# Binding the MXAN-0049 immunity protein: questions about a helical minibinder

The target is an Immunity MXAN-0049 protein domain-containing protein from Laceyella; the sequence shown may be one domain of it.

Target sequence: MKIWQLQSLLNEDFQSLQLVHFEQDYNKYFDKRFFEVEPMFEFWQPVEVYIIEEGKRKSDCPPFWGCSFALVFSERALGVLEDLVKEKVEALPLVHPEDNYWLIHILHAIDAVDYEKAIVETTESGRLIDFEKYAFSKEKVKGEHIFQVYLGDQVHPVVFVSDEFKHVVEANRLVGFEFIEVWDSEK

Starting binder, the first working design: RKFTDEDRKVTMRVQTESLIKALEEGEKDFYIASQAKALVDNMFKSGLISPKAKELLEEVIKNKYPLSPETAKQLKEVLKEETKQLEKRYSR

Predicted complex (target, then binder):
């Protein structure tokens, strides 16, 4: 089985989203809390967004200028992916006059790094900061469709998805998703 | 509403301030270093910094963290120059 990094497809063909009240809402919501697995919906007031370059193609996973690690799904994408993301994410409403968009906050992080096979970047003091090479525990990621992982005792901001997640996106012709293969259990 | 050059400047300023704050806070080294790297990646993907600036910022995170006041000042000057180049690029 393969694990994929999920991100918005960033190219010149697709629209992006930006915060209407960028400084206010960026500082309020997109600090370290967004990178933790605690639900935010109690504190979430629907955030206003606008479309960067409205003449471009609509994306089902548009780049979000508020936070590049934050996934945003179109209404259609959220509906199609519901069974795979249910209870693993919270969908926080973004306010736009024409289209419904949902900020996807991942609530599911797994202690799944195989430190014997992974290569992890560290600072000179030994702090873990990122992966040079991904490796996961097959037992711990089996049956997982959308998740983050702990890198040490902190949640790594990258979102990982299964082969099934990728297949559902492709079979339903959702656009604007980018999948980067990061690990294969057969290697 | 249309995306403007002023919107890009505000975005650059706020993300720069957040990055500097993350790099100056040393109490949670693991979390802070990871967040600083995430902000550098975000700024690069958003076209706010050059490949050269990205490499310099990554070197600071890996080798110069936590920042001295002198390094923080140097970093601010690098990001100020990147803002000038951003303005030149979008002023036409």
């Amino acid at each position: 089985m393969k694990i994929w990094q999920l991100q918005s497809l960033l190219n010149e063909d697709f629209q992006s989203l930006q915060l209407v009240h960028f400084e206010q809402d960026y500082n309020k919501y997109f600090d370290k809390r967004f990178f933790e697995v605690e639900p935010m919906f109690e504190f979430w007031q629907p955030v206003e967004v606008y479309i960067i370059e409205e003449g471009k193609r609509k994306s089902d996973c548009p780049p979000f200028w508020g936070c590049s690690f934050a996934l945003v799904f179109s209404e259609r994408a959220l509906g199609v992916l519901e069974d795979l993301v249910k209870e693993k994410v919270e969908a926080l409403p973004l306010v736009h006059p024409e289209d419904n968009y949902w900020l996807i906050h991942i609530l599911h992080a797994i202690d799944a790094v195989d430190y014997e096979k992974a290569i992890v970047e560290t600072t000179e003091s030994g702090r873990l900061i990122d992966f040079e090479k991904y490796a996961f525990s097959k037992e711990k990621v089996k049956g997982e469709h959308i998740f983050q992982v702990y890198l040490g005792d902190q949640v790594h901001p990258v979102v990982f998805v299964s082969d099934e997640f990728k297949h559902v996106v492709e079979a339903n012709r959702l656009v604007g998703f980018e999948f980067i293969e990061v690990w294969d259990s057969e290697k | 509403r249309k995306f403007t050059d002023e919107d890009r400047k505000v975005t650059m300023r706020v993300q720069t301030e957040s990055l500097i704050k993350a790099l100056e806070e040393g109490e949670k080294d693991f979390y802070i270093a990871s967040q600083a790297k995430a902000l550098v990646d975000n700024m690069f993907k958003s076209g706010l910094i050059s490949p050269k600036a990205k490499e310099l910022l990554e070197e600071v995170i890996k080798n110069k963290y936590p920042l001295s006041p002198e390094t923080a000042k140097q970093l601010k000057e690098v990001l100020k120059e990147e803002t000038k180049q951003l303005e030149k690029r979008y002023s036409r």

Both the structures and the outcomes below are computed: a model predicts each interface and judges the binding from it, and nothing here has been measured.

## The N-terminal loop, the first two helices and the loop at 65

Is binding to the target diminished when the starting binder takes three replacements together, D to Y at position 7, Q to F at position 15 and Y to W at position 31?

Result: Yes, binding is predicted to be diminished, and the starting binder remains the working design. In that binder, D7 on helix 1 hydrogen-bonds to the target's Y50, and Q15, further along the helix, packs against Y26. On helix 2, the side chain of Y31 packs on K32 and hydrogen-bonds to its backbone. The model cannot place the triple variant reliably, so its new contacts are unknown. All three replacements bring in large aromatic groups, which may not fit where smaller or more polar ones sat, but the step cannot say which one does the harm.

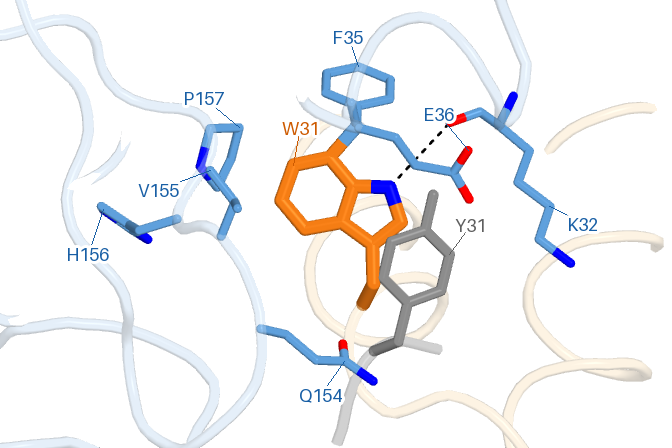
Close-up of Y to W at position 31, with the old side chain in gray, the new one in orange and target residues including K32, F35 and Q154 in blue. The close-ups each come from a single predicted structure, whose polar contacts are dashed; only those that persist from model to model count as bonds in the text.

Does the variant with K to W at position 2 still hold onto the target as well as the working design does?

Result: No, it is predicted to hold on less well, so the working design stays as it was. K2 lies in the binder's N-terminal loop and makes only slight contact with the target's Y50. Tryptophan is far bulkier and lacks lysine's charge. Again the model gives no dependable placement for the variant, so the contacts do not explain the drop.

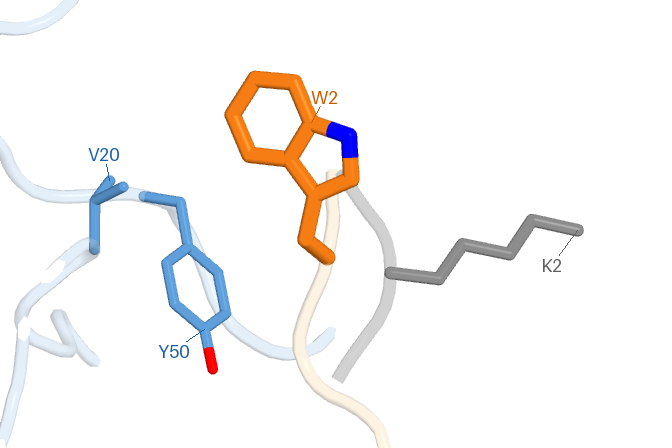
Close-up of K to W at position 2, with the target's V20 and Y50.

What does Y to D at position 65 do to binding, compared with the working design?

Result: Nothing notable; predicted binding holds steady, and the replacement is not carried forward. Y65, in a loop, has no lasting contact with the target. D65 gains several: hydrogen bonds to the target's T123 and S125, and a salt bridge with R127. An acid facing an arginine is sensible chemistry, yet the contacts do not show why these additions bring no predicted benefit.

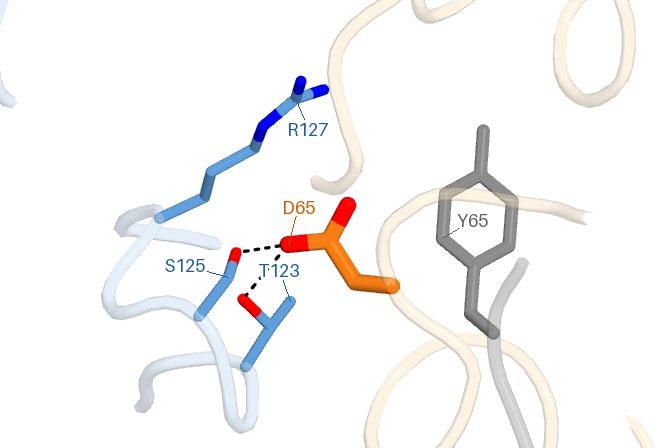
Close-up of Y to D at position 65, with the target's T123, S125 and R127.

Statement: putting D at position 1 in place of R, V at position 7 in place of D, and I at position 35 in place of Q would together impair recognition of the target. True?

Result: True, recognition is predicted to be impaired, and the working design is unchanged. R1 packs on the target's Y50, D7 hydrogen-bonds to that same tyrosine, and Q35 on helix 2 packs on F35. The new interface is not placed with confidence. Valine cannot make the hydrogen bond that D7 made, which may contribute, but three changes came at once and none can be singled out.

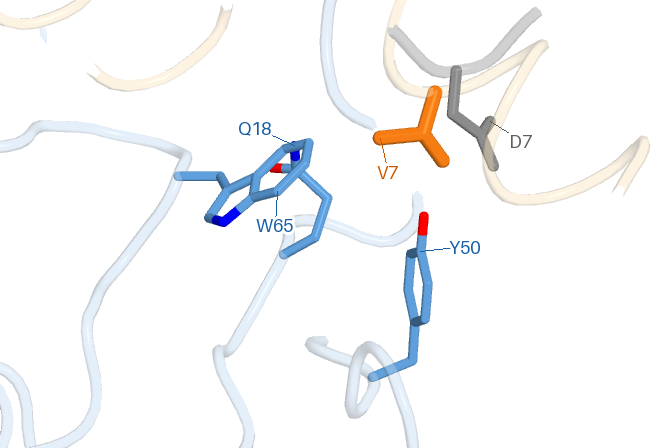
Close-up of D to V at position 7, with the target's Q18, Y50 and W65.

## The start of helix 2, its far end and residue 1

Were N to replace K at position 28 of the working design, would the binder hold onto the target more firmly?

Result: Yes, much more firmly, according to the prediction, and this variant becomes the working design. K28 sits just before helix 2 with no steady target contact, and N28 itself only brushes the target's F35 and Q154. The larger shifts are nearby: the backbone of D29 now hydrogen-bonds to Q154, and F30 packs on F35. On helix 1, the Q15 side chain trades its packing on Y26 for a hydrogen bond to the backbone of G66. Perhaps a shorter, uncharged residue lets this stretch settle closer to the target.

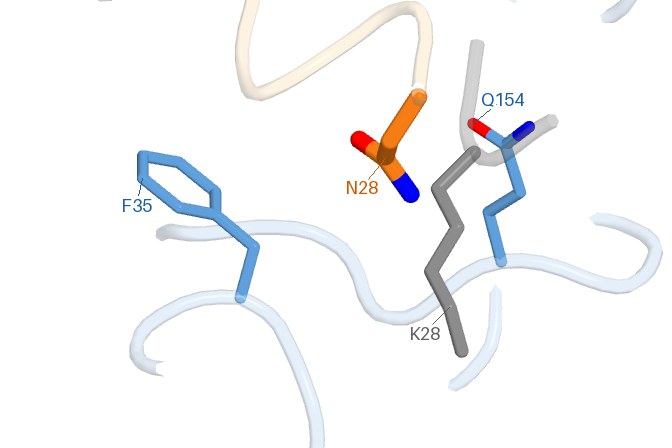
Close-up of K to N at position 28, the old binder laid onto the new pose, with the target's F35 and Q154.

Is binding diminished when the working design takes I in place of K at position 45?

Result: No, it is predicted to be undiminished, but no better either, so the working design stands. K45, towards the end of helix 2, touches nothing steadily on the target, whereas I45 packs on W65. Elsewhere F3 gains packing on Y50, Q15 regains Y26, and E27 forms a salt bridge with the target's K32, while F30 loses F35. A greasy side chain suits a tryptophan, but the loss at F30 may offset the gains.

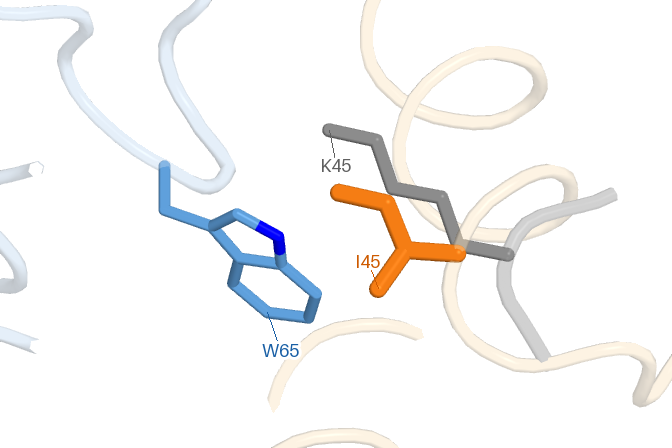
Close-up of K to I at position 45, with the target's W65.

Does the variant with R to M at position 1 still hold onto the target as well as the working design?

Result: Yes, just as well by prediction, and the working design keeps its arginine. R1 packs on the target's Y50 and pairs backbone to backbone with I51. M1 keeps Y50 and adds V20, but that backbone pairing is gone. Further off, E27 gains a salt bridge with K32, A38 packs on F69 and D41 hydrogen-bonds to S68, while D29 and Y65 lose backbone hydrogen bonds to Q154 and R127, and F30 loses F35. Methionine is long and greasy enough to cover Y50 without a charge, which may be why little changes overall.

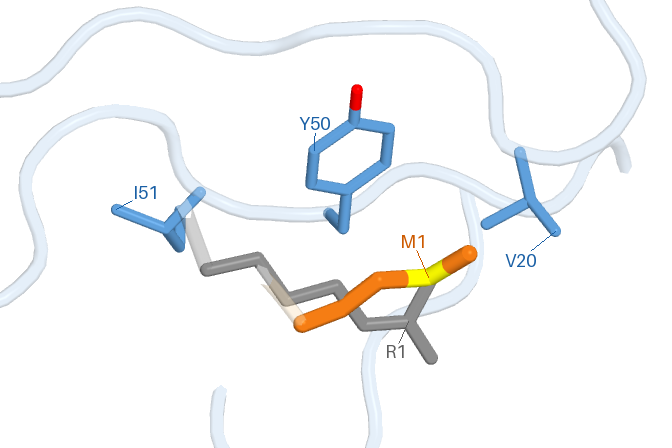
Close-up of R to M at position 1, with the target's V20, Y50 and I51.

## Helix 1 and the loop that leads into it

What does V to L at position 14 do to binding?

Result: It weakens predicted binding severely, and the working design keeps its valine. V14 lies on helix 1 against the target's F22, E23 and Y26, and L14 touches the same three residues. Away from the site, the backbone of Y65 loses its hydrogen bond to R127, and E17 no longer sits close to the like-charged E23. The list of partners hardly explains so large a drop; one inference is that the spot is tight and leucine is slightly too big.

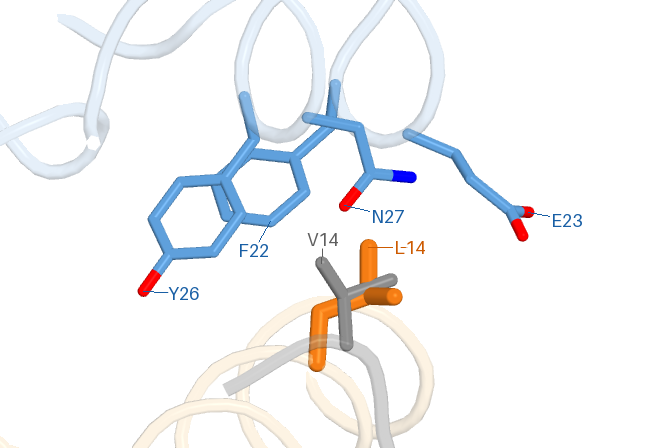
Close-up of V to L at position 14, with the target's F22, E23, Y26 and N27.

Statement: replacing D with R at position 7 of the working design would impair recognition of the target. True?

Result: True, recognition is predicted to be impaired, and D7 stays. In the working design D7 only grazes the target's Y50. R7 does more on its own account, packing on Y50 and hydrogen-bonding through its side chain to the backbone of V20. Yet R1 loses its packing on Y50, and F3 loses Q18 and I52, while N28 gains packing on Q154. The long arginine probably crowds its neighbors out.

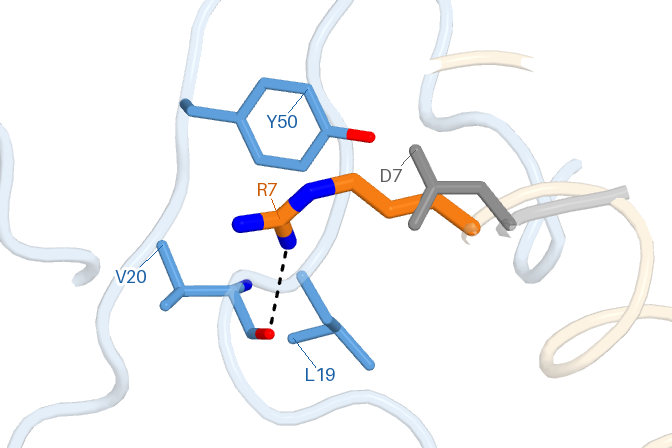
Close-up of D to R at position 7, with the target's L19, V20 and Y50.

If L stood in place of F at position 3 of the working design, would the binder hold onto the target more firmly?

Result: No, about as firmly as before, by prediction, and the phenylalanine is kept. F3, in the N-terminal loop, packs on the target's Q18, I52 and W65. L3 keeps I52 and W65 but gives up Q18. E27 also gains a salt bridge with K32, and F30 loses F35. Leucine is still greasy, which plausibly preserves most of what this position offers.

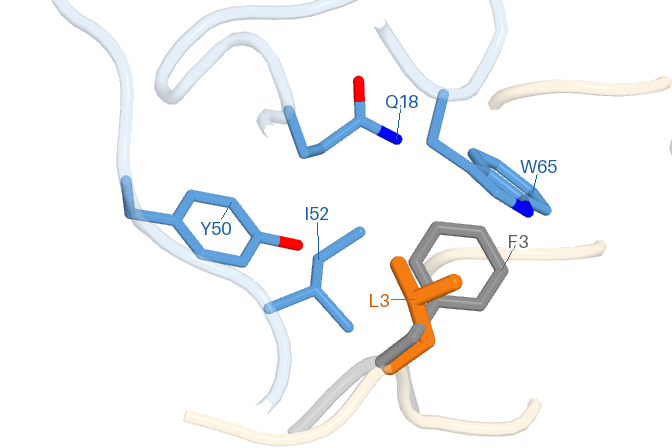
Close-up of F to L at position 3, with the target's Q18, Y50, I52 and W65.

## The middle of helix 2

Is binding diminished when the working design takes S to A at position 34, K to E at position 37 and N to A at position 42, all on helix 2?

Result: No, it is predicted to be enhanced, and the triple variant becomes the working design. A34 packs on the target's F35 as S34 did, A42 packs on W65 as N42 did, and position 37 has no steady contact either way. Elsewhere, R1 gains a side-chain hydrogen bond to the backbone of V20, F3 packs on Y50 and R8 on W65, while F30 loses F35 and the backbone of Y65 loses R127. Alanine is less polar than serine or asparagine, which may suit aromatic neighbors, but the three changes cannot be told apart.

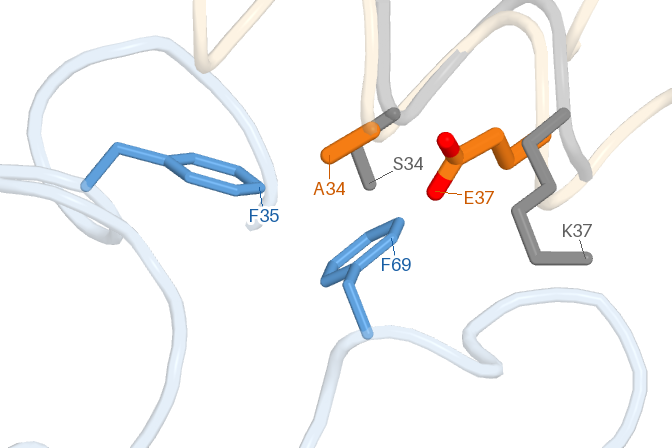
Close-up of S to A at position 34 and K to E at position 37, with the target's F35 and F69.

Does the working design hold on as well with D to F at position 7, A to F at position 42 and Y to I at position 65?

Result: No, it is predicted to hold on far less well, and none of the three is kept. F7 merely grazes the target's Y50, as D7 did. F42 loses the packing on W65 that A42 had. I65 packs on T123, where Y65 had touched T123 and R127 lightly. R1 also loses its hydrogen bond to V20, F3 loses I52 and R8 loses W65. Two added phenylalanines may be too bulky for this surface, though the blame cannot be divided.

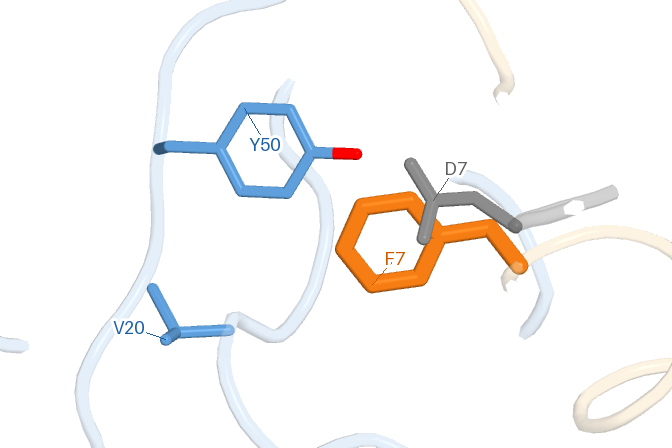
Close-up of D to F at position 7, with the target's V20 and Y50.

What does A to I at position 42 do on its own in the working design?

Result: It strengthens predicted binding, and the variant becomes the working design. Both A42 and I42 pack on the target's W65, but isoleucine is larger and can probably cover more of the tryptophan. Around the third helix and the loop after it, the backbone of N63 gains a hydrogen bond to R127, K64 packs on T123 and P66 on I129. Against that, R8 and T11 lose packing on W65, and T11 loses a hydrogen bond to Q18.

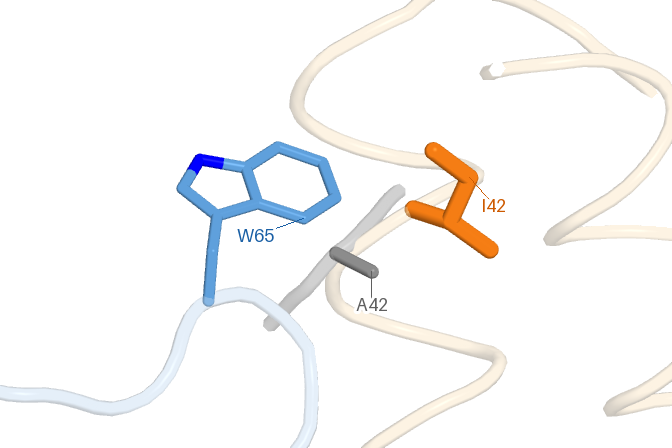
Close-up of A to I at position 42, with the target's W65.

## Where helix 1 meets F22 and Y26, and helix 2 meets F35

Statement: replacing Q with L at position 15 would impair recognition of the target. True?

Result: True, recognition is predicted to be badly impaired, and the working design keeps Q15. That glutamine packs on the target's F22 and Y26 while its side chain hydrogen-bonds to the backbone of G66. L15 still packs on all three residues, but leucine cannot form the hydrogen bond, a likely part of the cost. Hydrogen bonds from Q35 to Y26 and from the backbones of D29 and N63 to Q154 and R127 go as well.

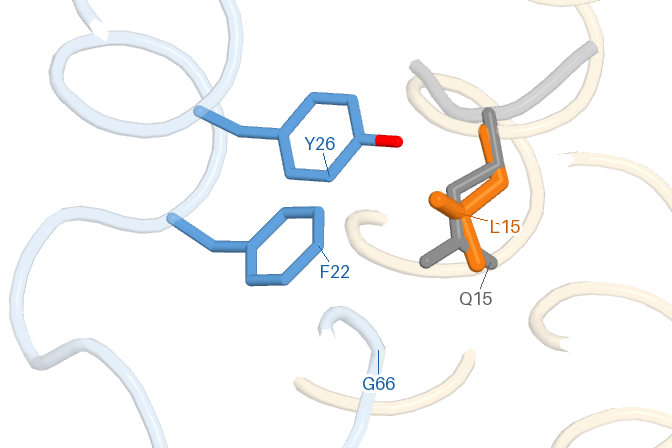
Close-up of Q to L at position 15, with the target's F22, Y26 and G66.

With L in place of F at position 30, would the working design grip the target more firmly?

Result: No, less firmly by prediction, so F30 remains. This helix 2 phenylalanine packs on six target residues: F35, I129, Q154, V155, H156 and P157. L30 keeps only Q154, H156 and P157. N28 and P66 pick up packing on Q154 and D130, but A34 loses F69, K64 loses T123 and the backbone of N63 loses R127. The smaller, non-aromatic side chain probably fills the site less well.

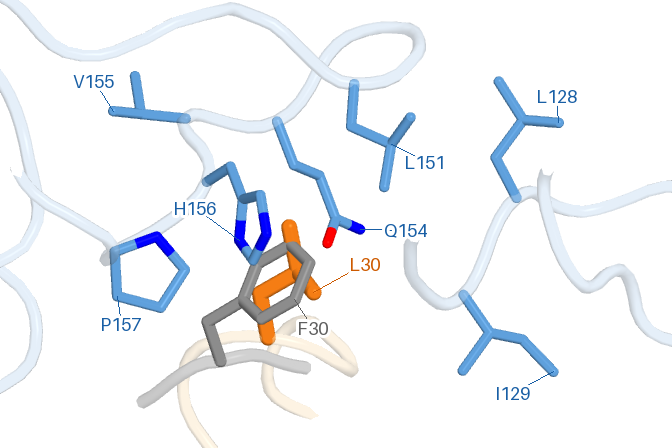
Close-up of F to L at position 30, with target residues including I129, Q154, V155, H156 and P157.

Is binding diminished when E replaces D at position 5 of the working design?

Result: No, it is predicted to be undiminished, and the working design stays as it is. Position 5, near the start of helix 1, has no steady contact with the target before or after. The charge is the same and the side chain only a little longer, so a flat outcome is unsurprising.

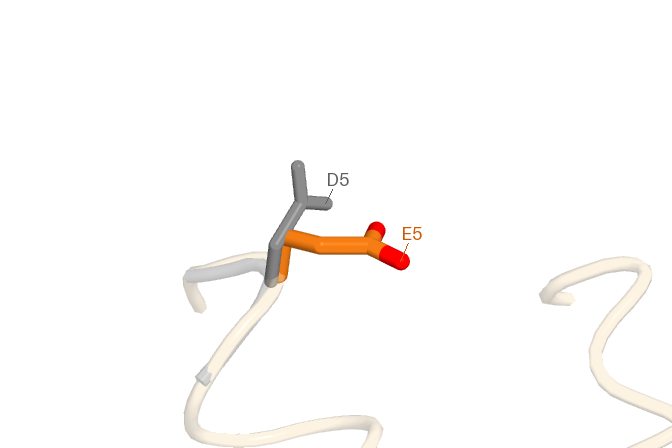
Close-up of D to E at position 5, where no target residue is near enough to be drawn.

Does the working design still hold on as well with F in place of V at position 14?

Result: No, it is predicted to hold on far less well, and V14 stays. V14 packs on the target's F22, E23 and Y26; F14 keeps F22 and E23 but loses Y26. R1 gains a backbone pairing with I51, and E17 moves out of the neighborhood of E23. Phenylalanine is much larger than valine, and, as with leucine here, lack of room is a reasonable inference.

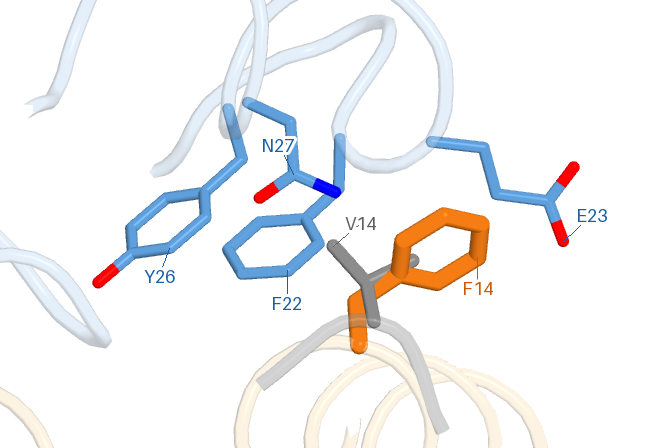
Close-up of V to F at position 14, with the target's F22, E23, Y26 and N27.

What do Q to L at position 15, I to A at position 42 and T to K at position 71 do together?

Result: They weaken predicted binding, and the working design is unchanged. L15 packs on the target's F22, Y26 and G66 but lacks the glutamine's hydrogen bond to G66. A42 still packs on W65, with less bulk. Position 71, on helix 4, touches nothing steadily before or after. K64 swaps T123 for a salt bridge with D130, T11 regains W65 and P66 loses I129. The first two changes fit the earlier single steps at those positions; the share of T71K is unknown.

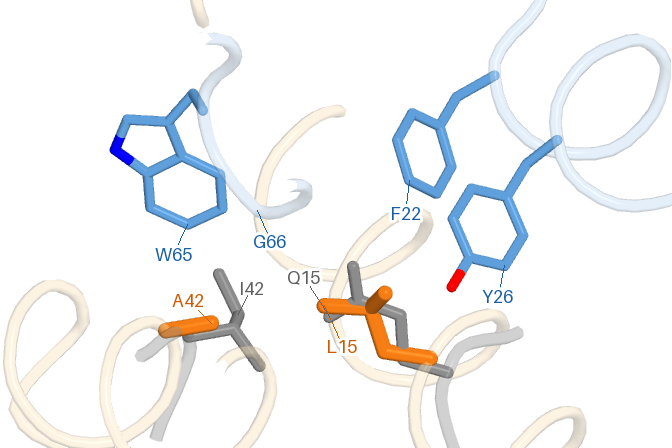
Close-up of Q to L at position 15 and I to A at position 42, with the target's F22, Y26, W65 and G66.

## The final design and what this target wants

The last working design is the overall best, predicted to bind far better than the start. It carries N28, A34, E37 and I42.

Final design: RKFTDEDRKVTMRVQTESLIKALEEGENDFYIAAQAEALVDIMFKSGLISPKAKELLEEVIKNKYPLSPETAKQLKEVLKEETKQLEKRYSR

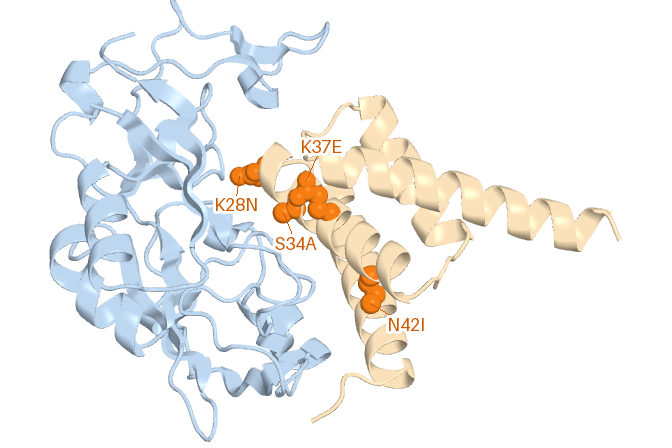
The whole final complex, target in pale blue and binder in pale orange, with the side chains that differ from the start as orange spheres.

What do the predictions favor? On helix 1, a compact valine at position 14 against F22, E23 and Y26, since both larger replacements fare far worse. Beside it, position 15 wants a side chain that can pack on F22 and Y26 and also hydrogen-bond to the backbone of G66; glutamine does both, leucine only the first.

On helix 2, position 30 favors a broad aromatic side chain reaching from F35 to P157. Position 42 favors a mid-sized greasy one on W65: isoleucine beats alanine, while phenylalanine appears only in a poor combination. Just before the helix, asparagine at 28 is strongly preferred to lysine. Alanine at 34 and glutamate at 37 arrived in a favorable group, so their own value is unsettled.

The N-terminal loop is more forgiving in places: leucine at 3 and methionine at 1 are tolerated, but tryptophan at 2 is not. Arginine at 7 is best avoided, and every other replacement tried there came in a losing group. Salt bridges from R13 to E23, E27 to K32 and D29 to R127 match opposite charges in the final model, though none of those binder residues was itself varied.

The broader caution is that a new contact is not automatically a gain. Aspartate at 65 and isoleucine at 45 each add contacts without predicted benefit, and arginine at 7 adds them at a predicted loss.